The target is the terminase small subunit of an unclassified Neferthenavirus. The binding site spans several helices and adjoining loops, combining nonpolar patches with a stretch rich in arginine and lysine.

Target sequence: MTDHITDKAIWSATKAWYLTLNHGKAWDQLTEPERVAIRQEYLDYDQHRPRSAHALRADLRKARIDIEILQRKLDAANAKIARFEASRELAAALAEDAEGTCP

Starting design, a helical minibinder of 93 residues: SLEEEEGLSEEELLEAALIRFYQFVDEAEDMVEESLEDVDEEYVEVAEEHVEEIKEEGVEEILEGGPEEVQEIMQDAFYEIQEVIEVILAYAA

Co-folded model of the target and the binder:
């Protein structure tokens, strides 16, 4: 288990995964031993995820997220540059005013 | 014809499939919230945006493919949402 995946997150994933299956009982109708067994099935599924069946959709999703994050970082960098240029223009304007009042 | 043998119209089966899909998405959104609990909001916003897109795409796929496709569509959506979480956690690490 990685440091950033909690037991609570694993239970939430198990419940969501269970809803993608054809099942005869609602999650709330399961006994605790049944839920524990389903959790182990989920962990086995997650360890052996069928990558070939979903690989293209997942690869595209990852690429779109990468692009979105890079675009946000680019926008932040451009905003910082614009702020810097505005500060430089203000400093230049103030220097001109000081030059005219301080001969 | 399977829909006719069960006594439900195509429209009724489609509605049931969408309800099942929305129930799944509600739980998948909880999974995202729990998995990204300690992640900076800027990354959480990206994750939530993509999860919303996956939801909208799934609804469209059910409407185009019919109610019998809902299980495969939910499994595809679950796989994609797991990818969203994994990618975001890699950035937030």
């Amino acid at each position: 288990m990685t440091d950033h995946i909690t037991d609570k997150a694993i239970w939430s994933a198990t419940k969501a995964w269970y809803l993608t299956l054809n099942h005869g009982k609602a999650w709330d109708q399961l006994t605790e031993p049944e839920r524990v067994a389903i959790r182990q099935e989920y962990l086995d599924y997650d360890q052996h995820r069928p990558r070939s069946a979903h690989a293209l959709r997942a690869d595209l999703r990852k690429a779109r997220i990468d692009i979105e994050i890079l675009q946000r970082k680019l926008d932040a960098a451009n905003a910082k540059i614009a702020r810097f240029e505005a500060s430089r223009e203000l400093a230049a304007a103030l220097a001109e005013d000081a030059e005219g009042t301080c001969p | 014809s399977l829909e006719e043998e069960e006594g439900l119209s195509e429209e009724e089966l489609l509605e049931a499939a969408l309800i099942r899909f929305y129930q799944f998405v509600d739980e998948a959104e909880d999974m995202v919230e729990e998995s990204l609990e300690d992640v900076d909001e800027e990354y959480v916003e990206v994750a939530e945006e993509h999860v919303e897109e996956i939801k909208e795409e799934g609804v469209e796929e059910i409407l185009e493919g019919g109610p019998e496709e809902v299980q495969e569509i939910m499994q595809d959506a679950f796989y994609e949402i797991q990818e969203v979480i994994e990618v975001i956690l890699a950035y937030a690490a």

All structures and binding outcomes here are computed, with no affinity measurement behind them. Each step modifies the incumbent, the best design so far, and is compared with it. Swaps are dropped unless stated otherwise. Residues belong to the binder unless marked as the target's.

## Step 1: Arg20 and Asp76

Arg20→Glu with Asp76→Arg leaves predicted binding unchanged. Position 20, in helix 1, loses hydrogen bonds to target Leu21 and Asn22, while Arg76, in helix 3, brings a like charge near target Arg57. New salt bridges elsewhere may compensate.

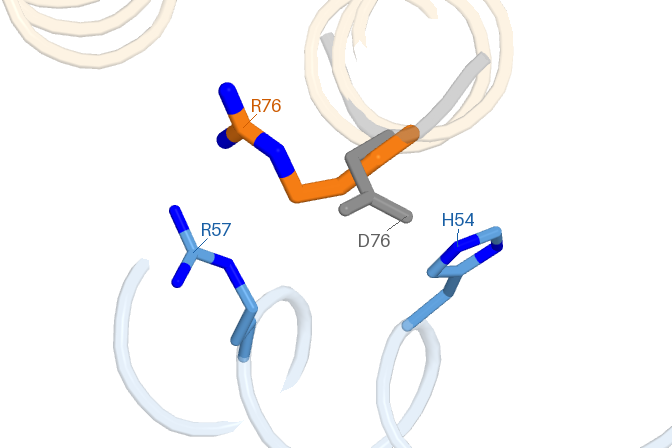
Asp76→Arg near target His54 and Arg57, with the old side chain gray, the new one orange and target residues blue. These views use one predicted model apiece and draw its polar contacts as dashes; some don't hold up in repeat predictions, and the text doesn't count them.

## Step 2: His50

His50→Asp, in helix 2, is computed to be neutral. Aspartate forms salt bridges with target Arg61 and Arg64, but Glu53 and Glu57 lose theirs to target Arg61, suggesting that the acids compete for one partner.

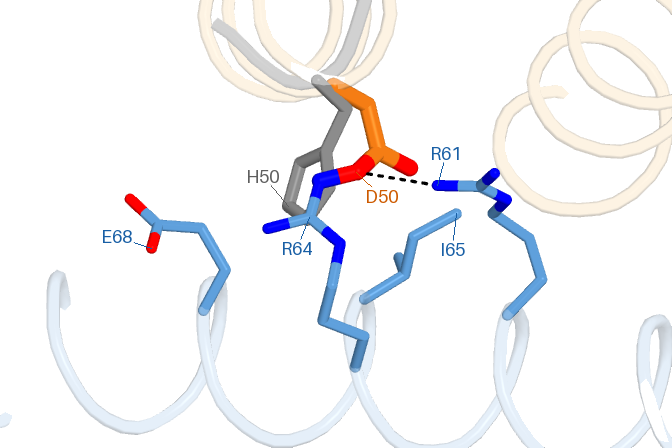
His50→Asp with target Arg61, Arg64, Ile65 and Glu68.

## Step 3: Glu61 and Tyr79

With Glu61→Ala and Tyr79→Ile, predicted binding stays level. Alanine gives up a salt bridge to target Arg57, and isoleucine touches target His54 without reaching target Arg49 or Ala58. These lost contacts appear dispensable.

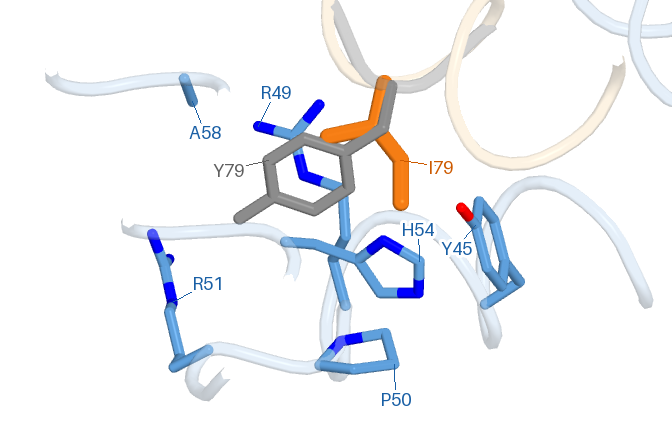
Tyr79→Ile with target Arg49, His54 and Ala58.

## Step 4: Glu61 and Val84

Glu61→Asp plus Val84→Asp is expected neither to help nor to hurt. The shorter Asp61 makes no lasting contact. Position 84, in helix 3, exchanges packing against target Arg61 and Ile65 for a salt bridge to that arginine, which may offset the lost nonpolar contact.

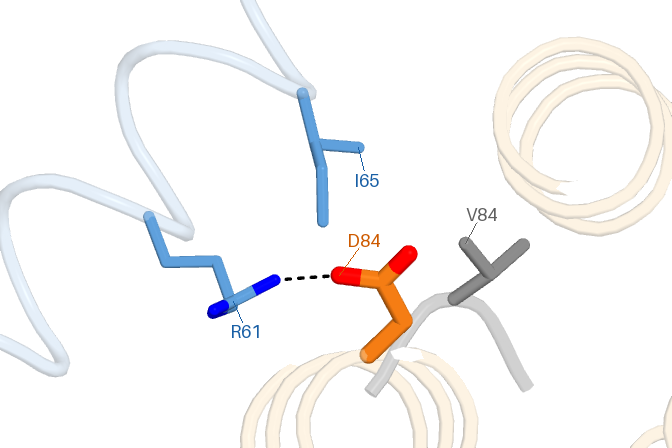
Val84→Asp beside target Arg61 and Ile65.

## Step 5: Glu53 and Val84

Glu53→Asp with Val84→Pro makes predicted binding weaker. Asp53 keeps the bridge to target Arg64 but not to target Arg61, and Tyr91 loses its hydrogen bond to target Asp66. Proline retains valine's contacts yet lacks a backbone amide hydrogen, so it may disturb helix 3. Neither swap is tested alone.

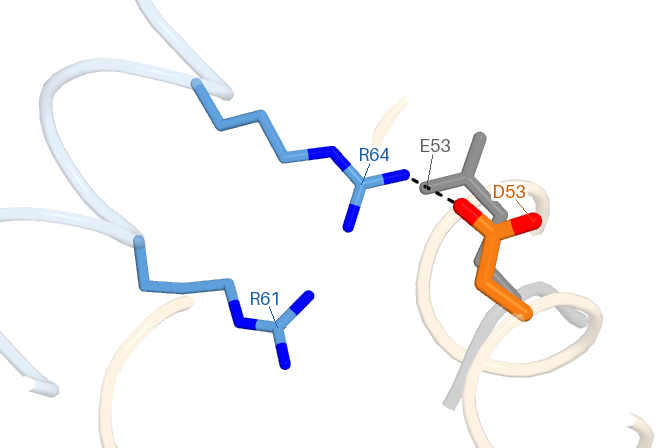
Glu53→Asp with target Arg61 and Arg64.

## Step 6: Glu27 and Glu34

Glu27→Arg and Glu34→Arg, both in helix 1, yield a comparable predicted binder. Salt bridges to target Lys15 and Lys8 disappear, but the arginines lie against target Ala9, Ala16 and Leu19. New hydrogen bonds from neighboring residues to target Ser12 may cushion the charge reversal.

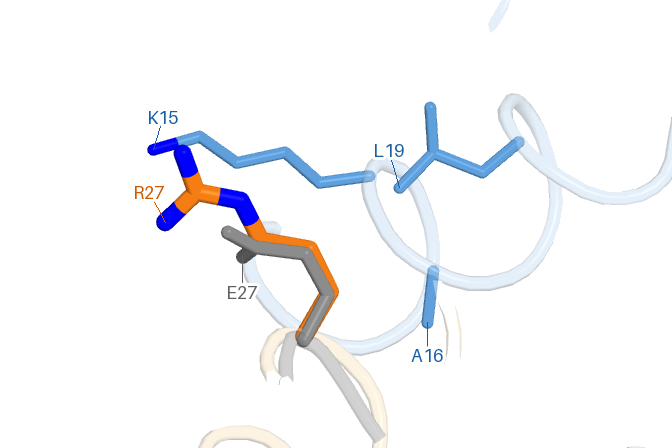
Glu27→Arg near target Lys15, Ala16 and Leu19.

## Step 7: Phe78

After Phe78→Trp, in helix 3, predicted binding is unchanged. The larger ring still rests on target Ala16, Trp17 and Tyr42, though no longer on target Tyr45. This patch seems to accept either aromatic side chain.

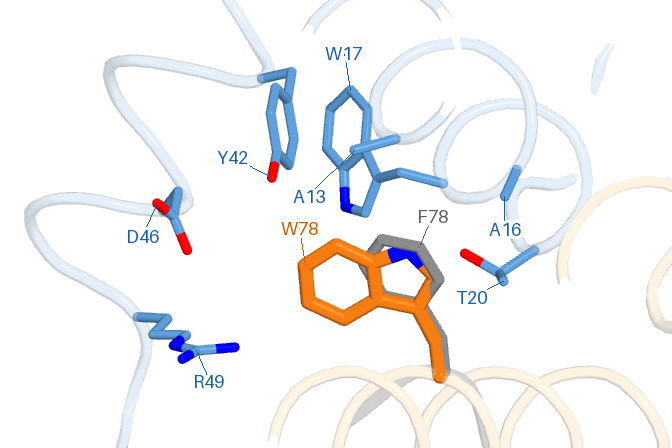
Phe78→Trp among target Ala16, Trp17 and Tyr42.

## Step 8: Glu27 and Gln71

Pairing Glu27→Val with Gln71→Asn makes little difference to predicted binding. Valine preserves packing against target Lys15, Ala16 and Leu19 without the salt bridge. The shorter Asn71, in helix 3, loses a hydrogen bond to target Asn22. Neither polar contact appears essential.

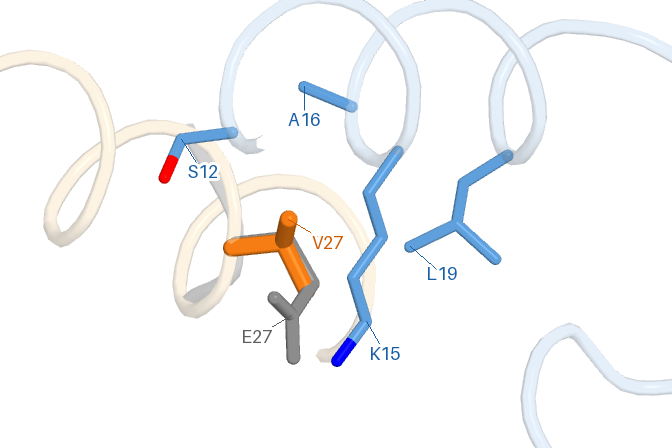
Glu27→Val with target Lys15, Ala16 and Leu19.

## Step 9: Gln71 and Gln82

Gln71→Asn with Gln82→Leu makes predicted binding stronger, and both swaps enter the incumbent. In helix 3, position 82 trades a hydrogen bond to target Tyr42 for packing against target Arg49, while Phe78 gains contact with target Thr20. Asn71 only grazes the target.

Leucine may suit the nonpolar stem of the arginine. Since Asn71 also appears in the neutral step 8, Leu82 is the likelier contributor, but no variant isolates it.

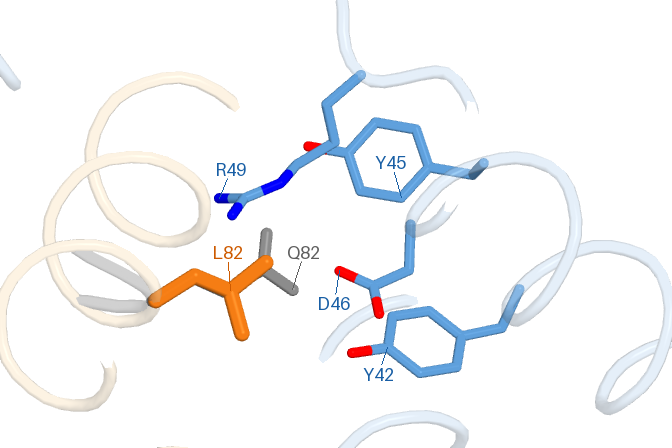
Gln82→Leu with target Tyr42, Tyr45, Asp46 and Arg49.

## Step 10: Asp76 and Tyr91

Asp76→Ala plus Tyr91→Arg matches the new incumbent in predicted binding. Alanine loses touch with target Arg57. At the end of helix 3, Arg91 replaces a hydrogen bond to target Asp66 with a salt bridge but leaves target Ile69, plausibly an even trade.

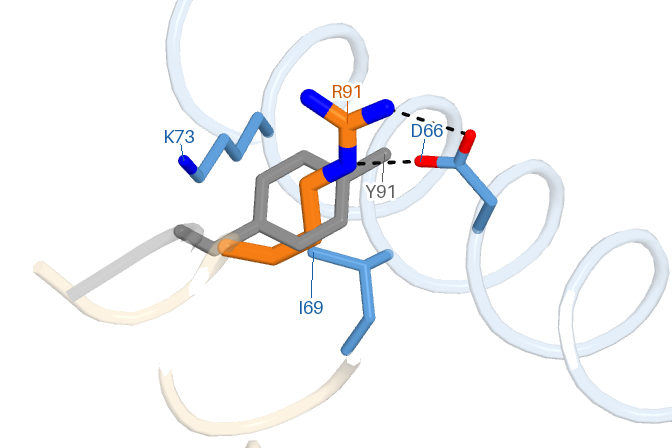
Tyr91→Arg near target Asp66, Ile69 and Lys73.

## Step 11: His50

His50→Asp, repeated on the updated incumbent, again leaves predicted binding unchanged. Aspartate bridges to target Arg64 but forfeits histidine's packing and its hydrogen bond to target Arg61. An extra acid seems to add little to this already acidic face of helix 2.

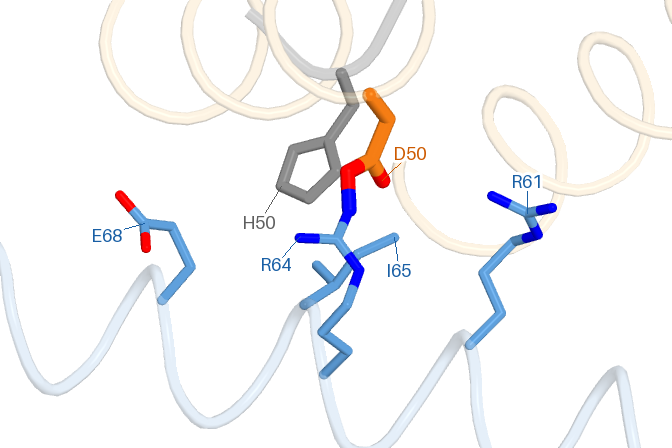
His50→Asp beside target Arg61, Arg64, Ile65 and Glu68.

## Step 12: Glu34

Glu34→Asn has no clear effect on predicted binding. Asparagine stays against target Lys8 and Ala9, and a hydrogen bond to target Ser12 replaces the salt bridge to the lysine. As in step 6, negative charge here appears optional.

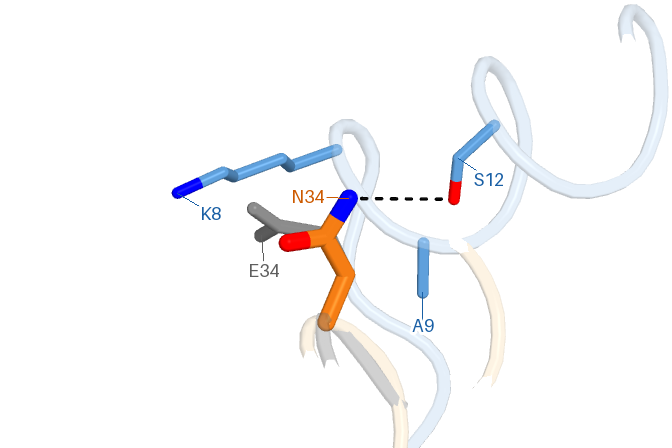
Glu34→Asn with target Lys8, Ala9 and Ser12.

## Step 13: Asp30 and Ile88

Together, Asp30→Thr and Ile88→Phe are computed to be neutral. Either residue at position 30 merely brushes target Ser12. Phe88 meets target Ile65 and Ile69 more fully than isoleucine does, but Tyr91 loses packing against target Asp66, perhaps cancelling the gain.

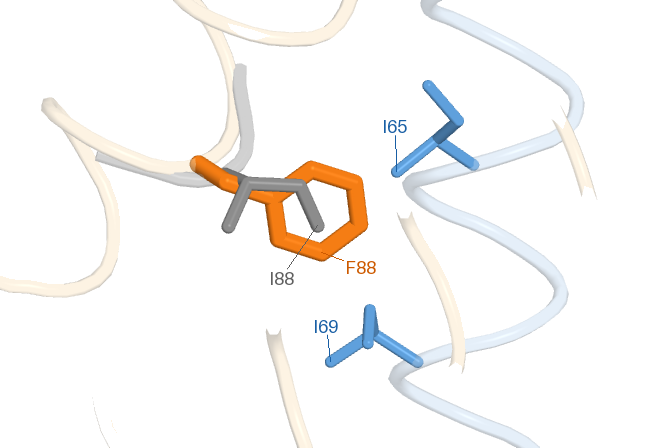
Ile88→Phe beside target Ile65 and Ile69.

## Step 14: Val87

With Val87→Arg, in helix 3, predicted binding holds steady. Arginine keeps valine's packing against target Lys62 and Ile65 and adds a salt bridge to target Asp66, while Glu83 also gains bridges. The contacts do not explain why no benefit follows.

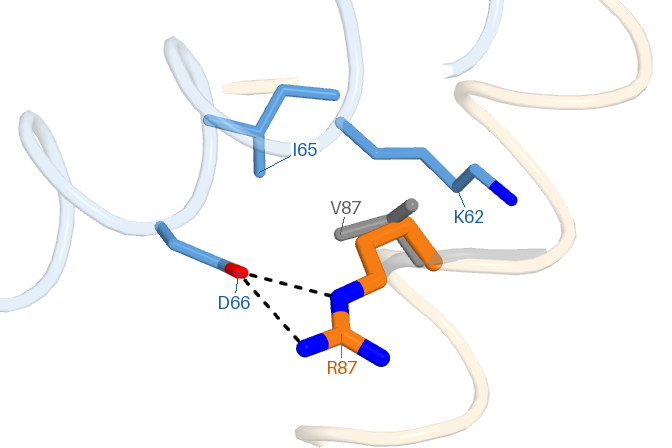
Val87→Arg with target Lys62, Ile65 and Asp66.

## Step 15: Glu42

Glu42→Asp, in helix 2, gives an equivalent predicted binder. Both acids only skim target Arg72, so shortening the side chain presumably has little to disrupt.

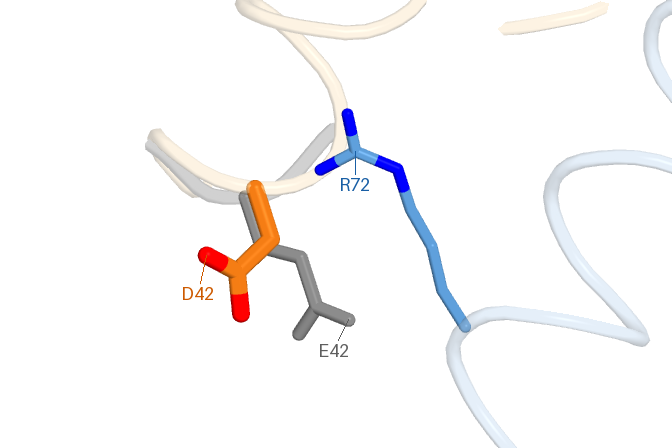
Glu42→Asp near target Arg72.

## Step 16: Phe78 and Glu83

Phe78→Met with Glu83→Tyr is computed to be unfavorable. Methionine touches target Ala13, Ala16 and Trp17 but loses target Thr20, Tyr42 and Tyr45. Tyr83 keeps glutamate's contacts with target Ala58 and Lys62. The missing ring at position 78 is the more plausible cause, although the effects cannot be separated.

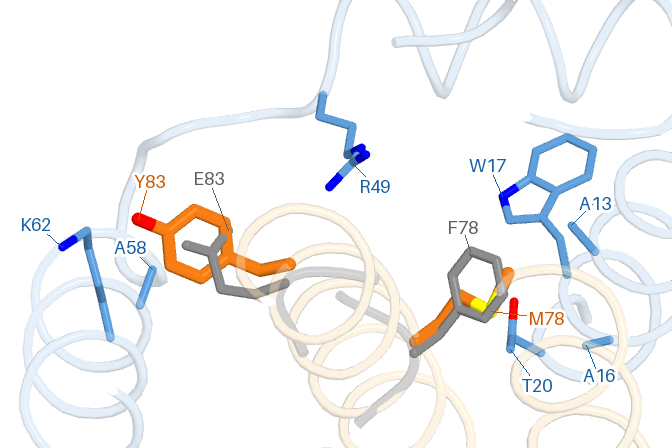
Phe78→Met and Glu83→Tyr with target Ala16, Trp17, Ala58 and Lys62.

## Step 17: Phe78 and Tyr91

Phe78→Val with Tyr91→Trp produces a far poorer predicted binder. Tryptophan preserves tyrosine's contacts, whereas valine reaches only target Ala16. The binder shifts on the target, and Glu27 and Glu34 lose contacts. A small, branched side chain probably cannot fill the aromatic patch, though Trp91 may also play a part.

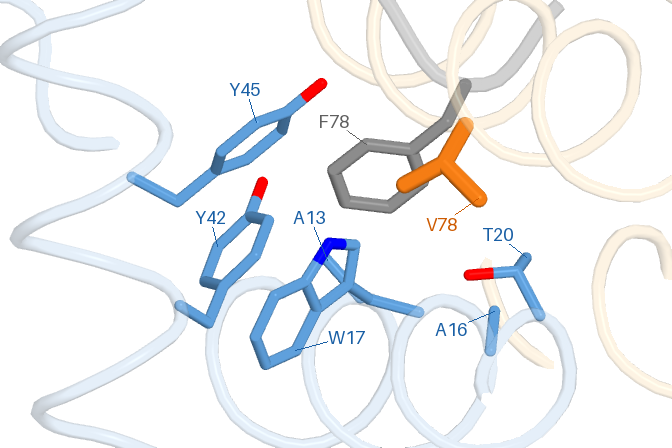
Phe78→Val among target Ala16, Trp17, Thr20, Tyr42 and Tyr45.

## Step 18: Tyr79

Tyr79→Arg, in helix 3, improves predicted binding and joins the incumbent. Tyrosine lies against target Arg49, Ala55 and Ala58, whereas arginine lies along the target loop at Arg49 and Pro50. Glu57 moves a salt bridge from target Arg64 to target Arg57, and Glu61 gains a hydrogen bond to target His54. Charge attraction cannot explain an arginine beside this basic loop, so the benefit may come from its flexible shape or from these rearrangements.

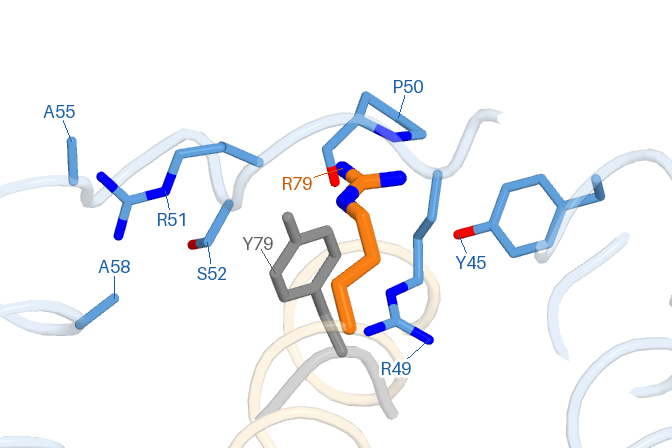
Tyr79→Arg with target Arg49, Pro50, Ala55 and Ala58.

## The resulting design

The best design overall carries Gln71→Asn, Tyr79→Arg and Gln82→Leu. Its predicted binding is far stronger than that of the starting design, and its interface is modelled with confidence.

Final sequence: SLEEEEGLSEEELLEAALIRFYQFVDEAEDMVEESLEDVDEEYVEVAEEHVEEIKEEGVEEILEGGPEEVNEIMQDAFREILEVIEVILAYAA

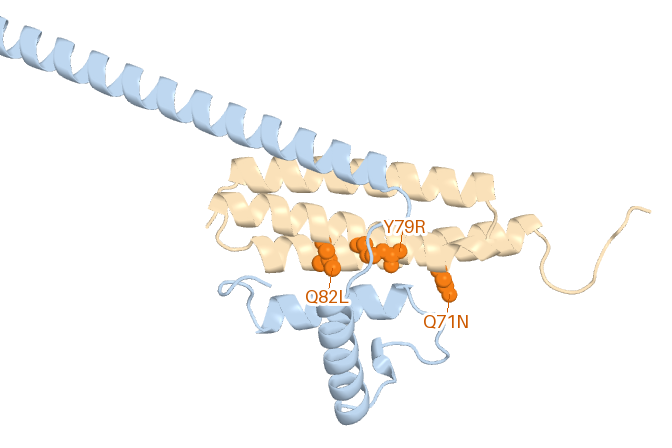
The final complex, with the target pale blue, the binder pale orange and side chains that differ from the start as orange spheres.

The predictions favor an interface centered on helix 3. They favor a large aromatic side chain at position 78 against target Ala16, Trp17 and Tyr42, arginine at 79 along target Arg49 and Pro50, and leucine at 82, tested only together with Asn71. Val84, Val87 and Tyr91 extend the contact over target Ile65, Asp66 and Ile69.

On the flanks, Phe24 and Met31 of helix 1 supply nonpolar packing, while His50 and the glutamates of helix 2 meet target Arg57, Arg61, Arg64 and Arg72. Several of the flanking salt bridges seem individually expendable, and adding bridges at positions 50 or 87 brings no predicted gain. The predictions argue against proline at 84 and, most strongly, against a smaller, nonaromatic side chain at 78, with both cautions resting on paired swaps.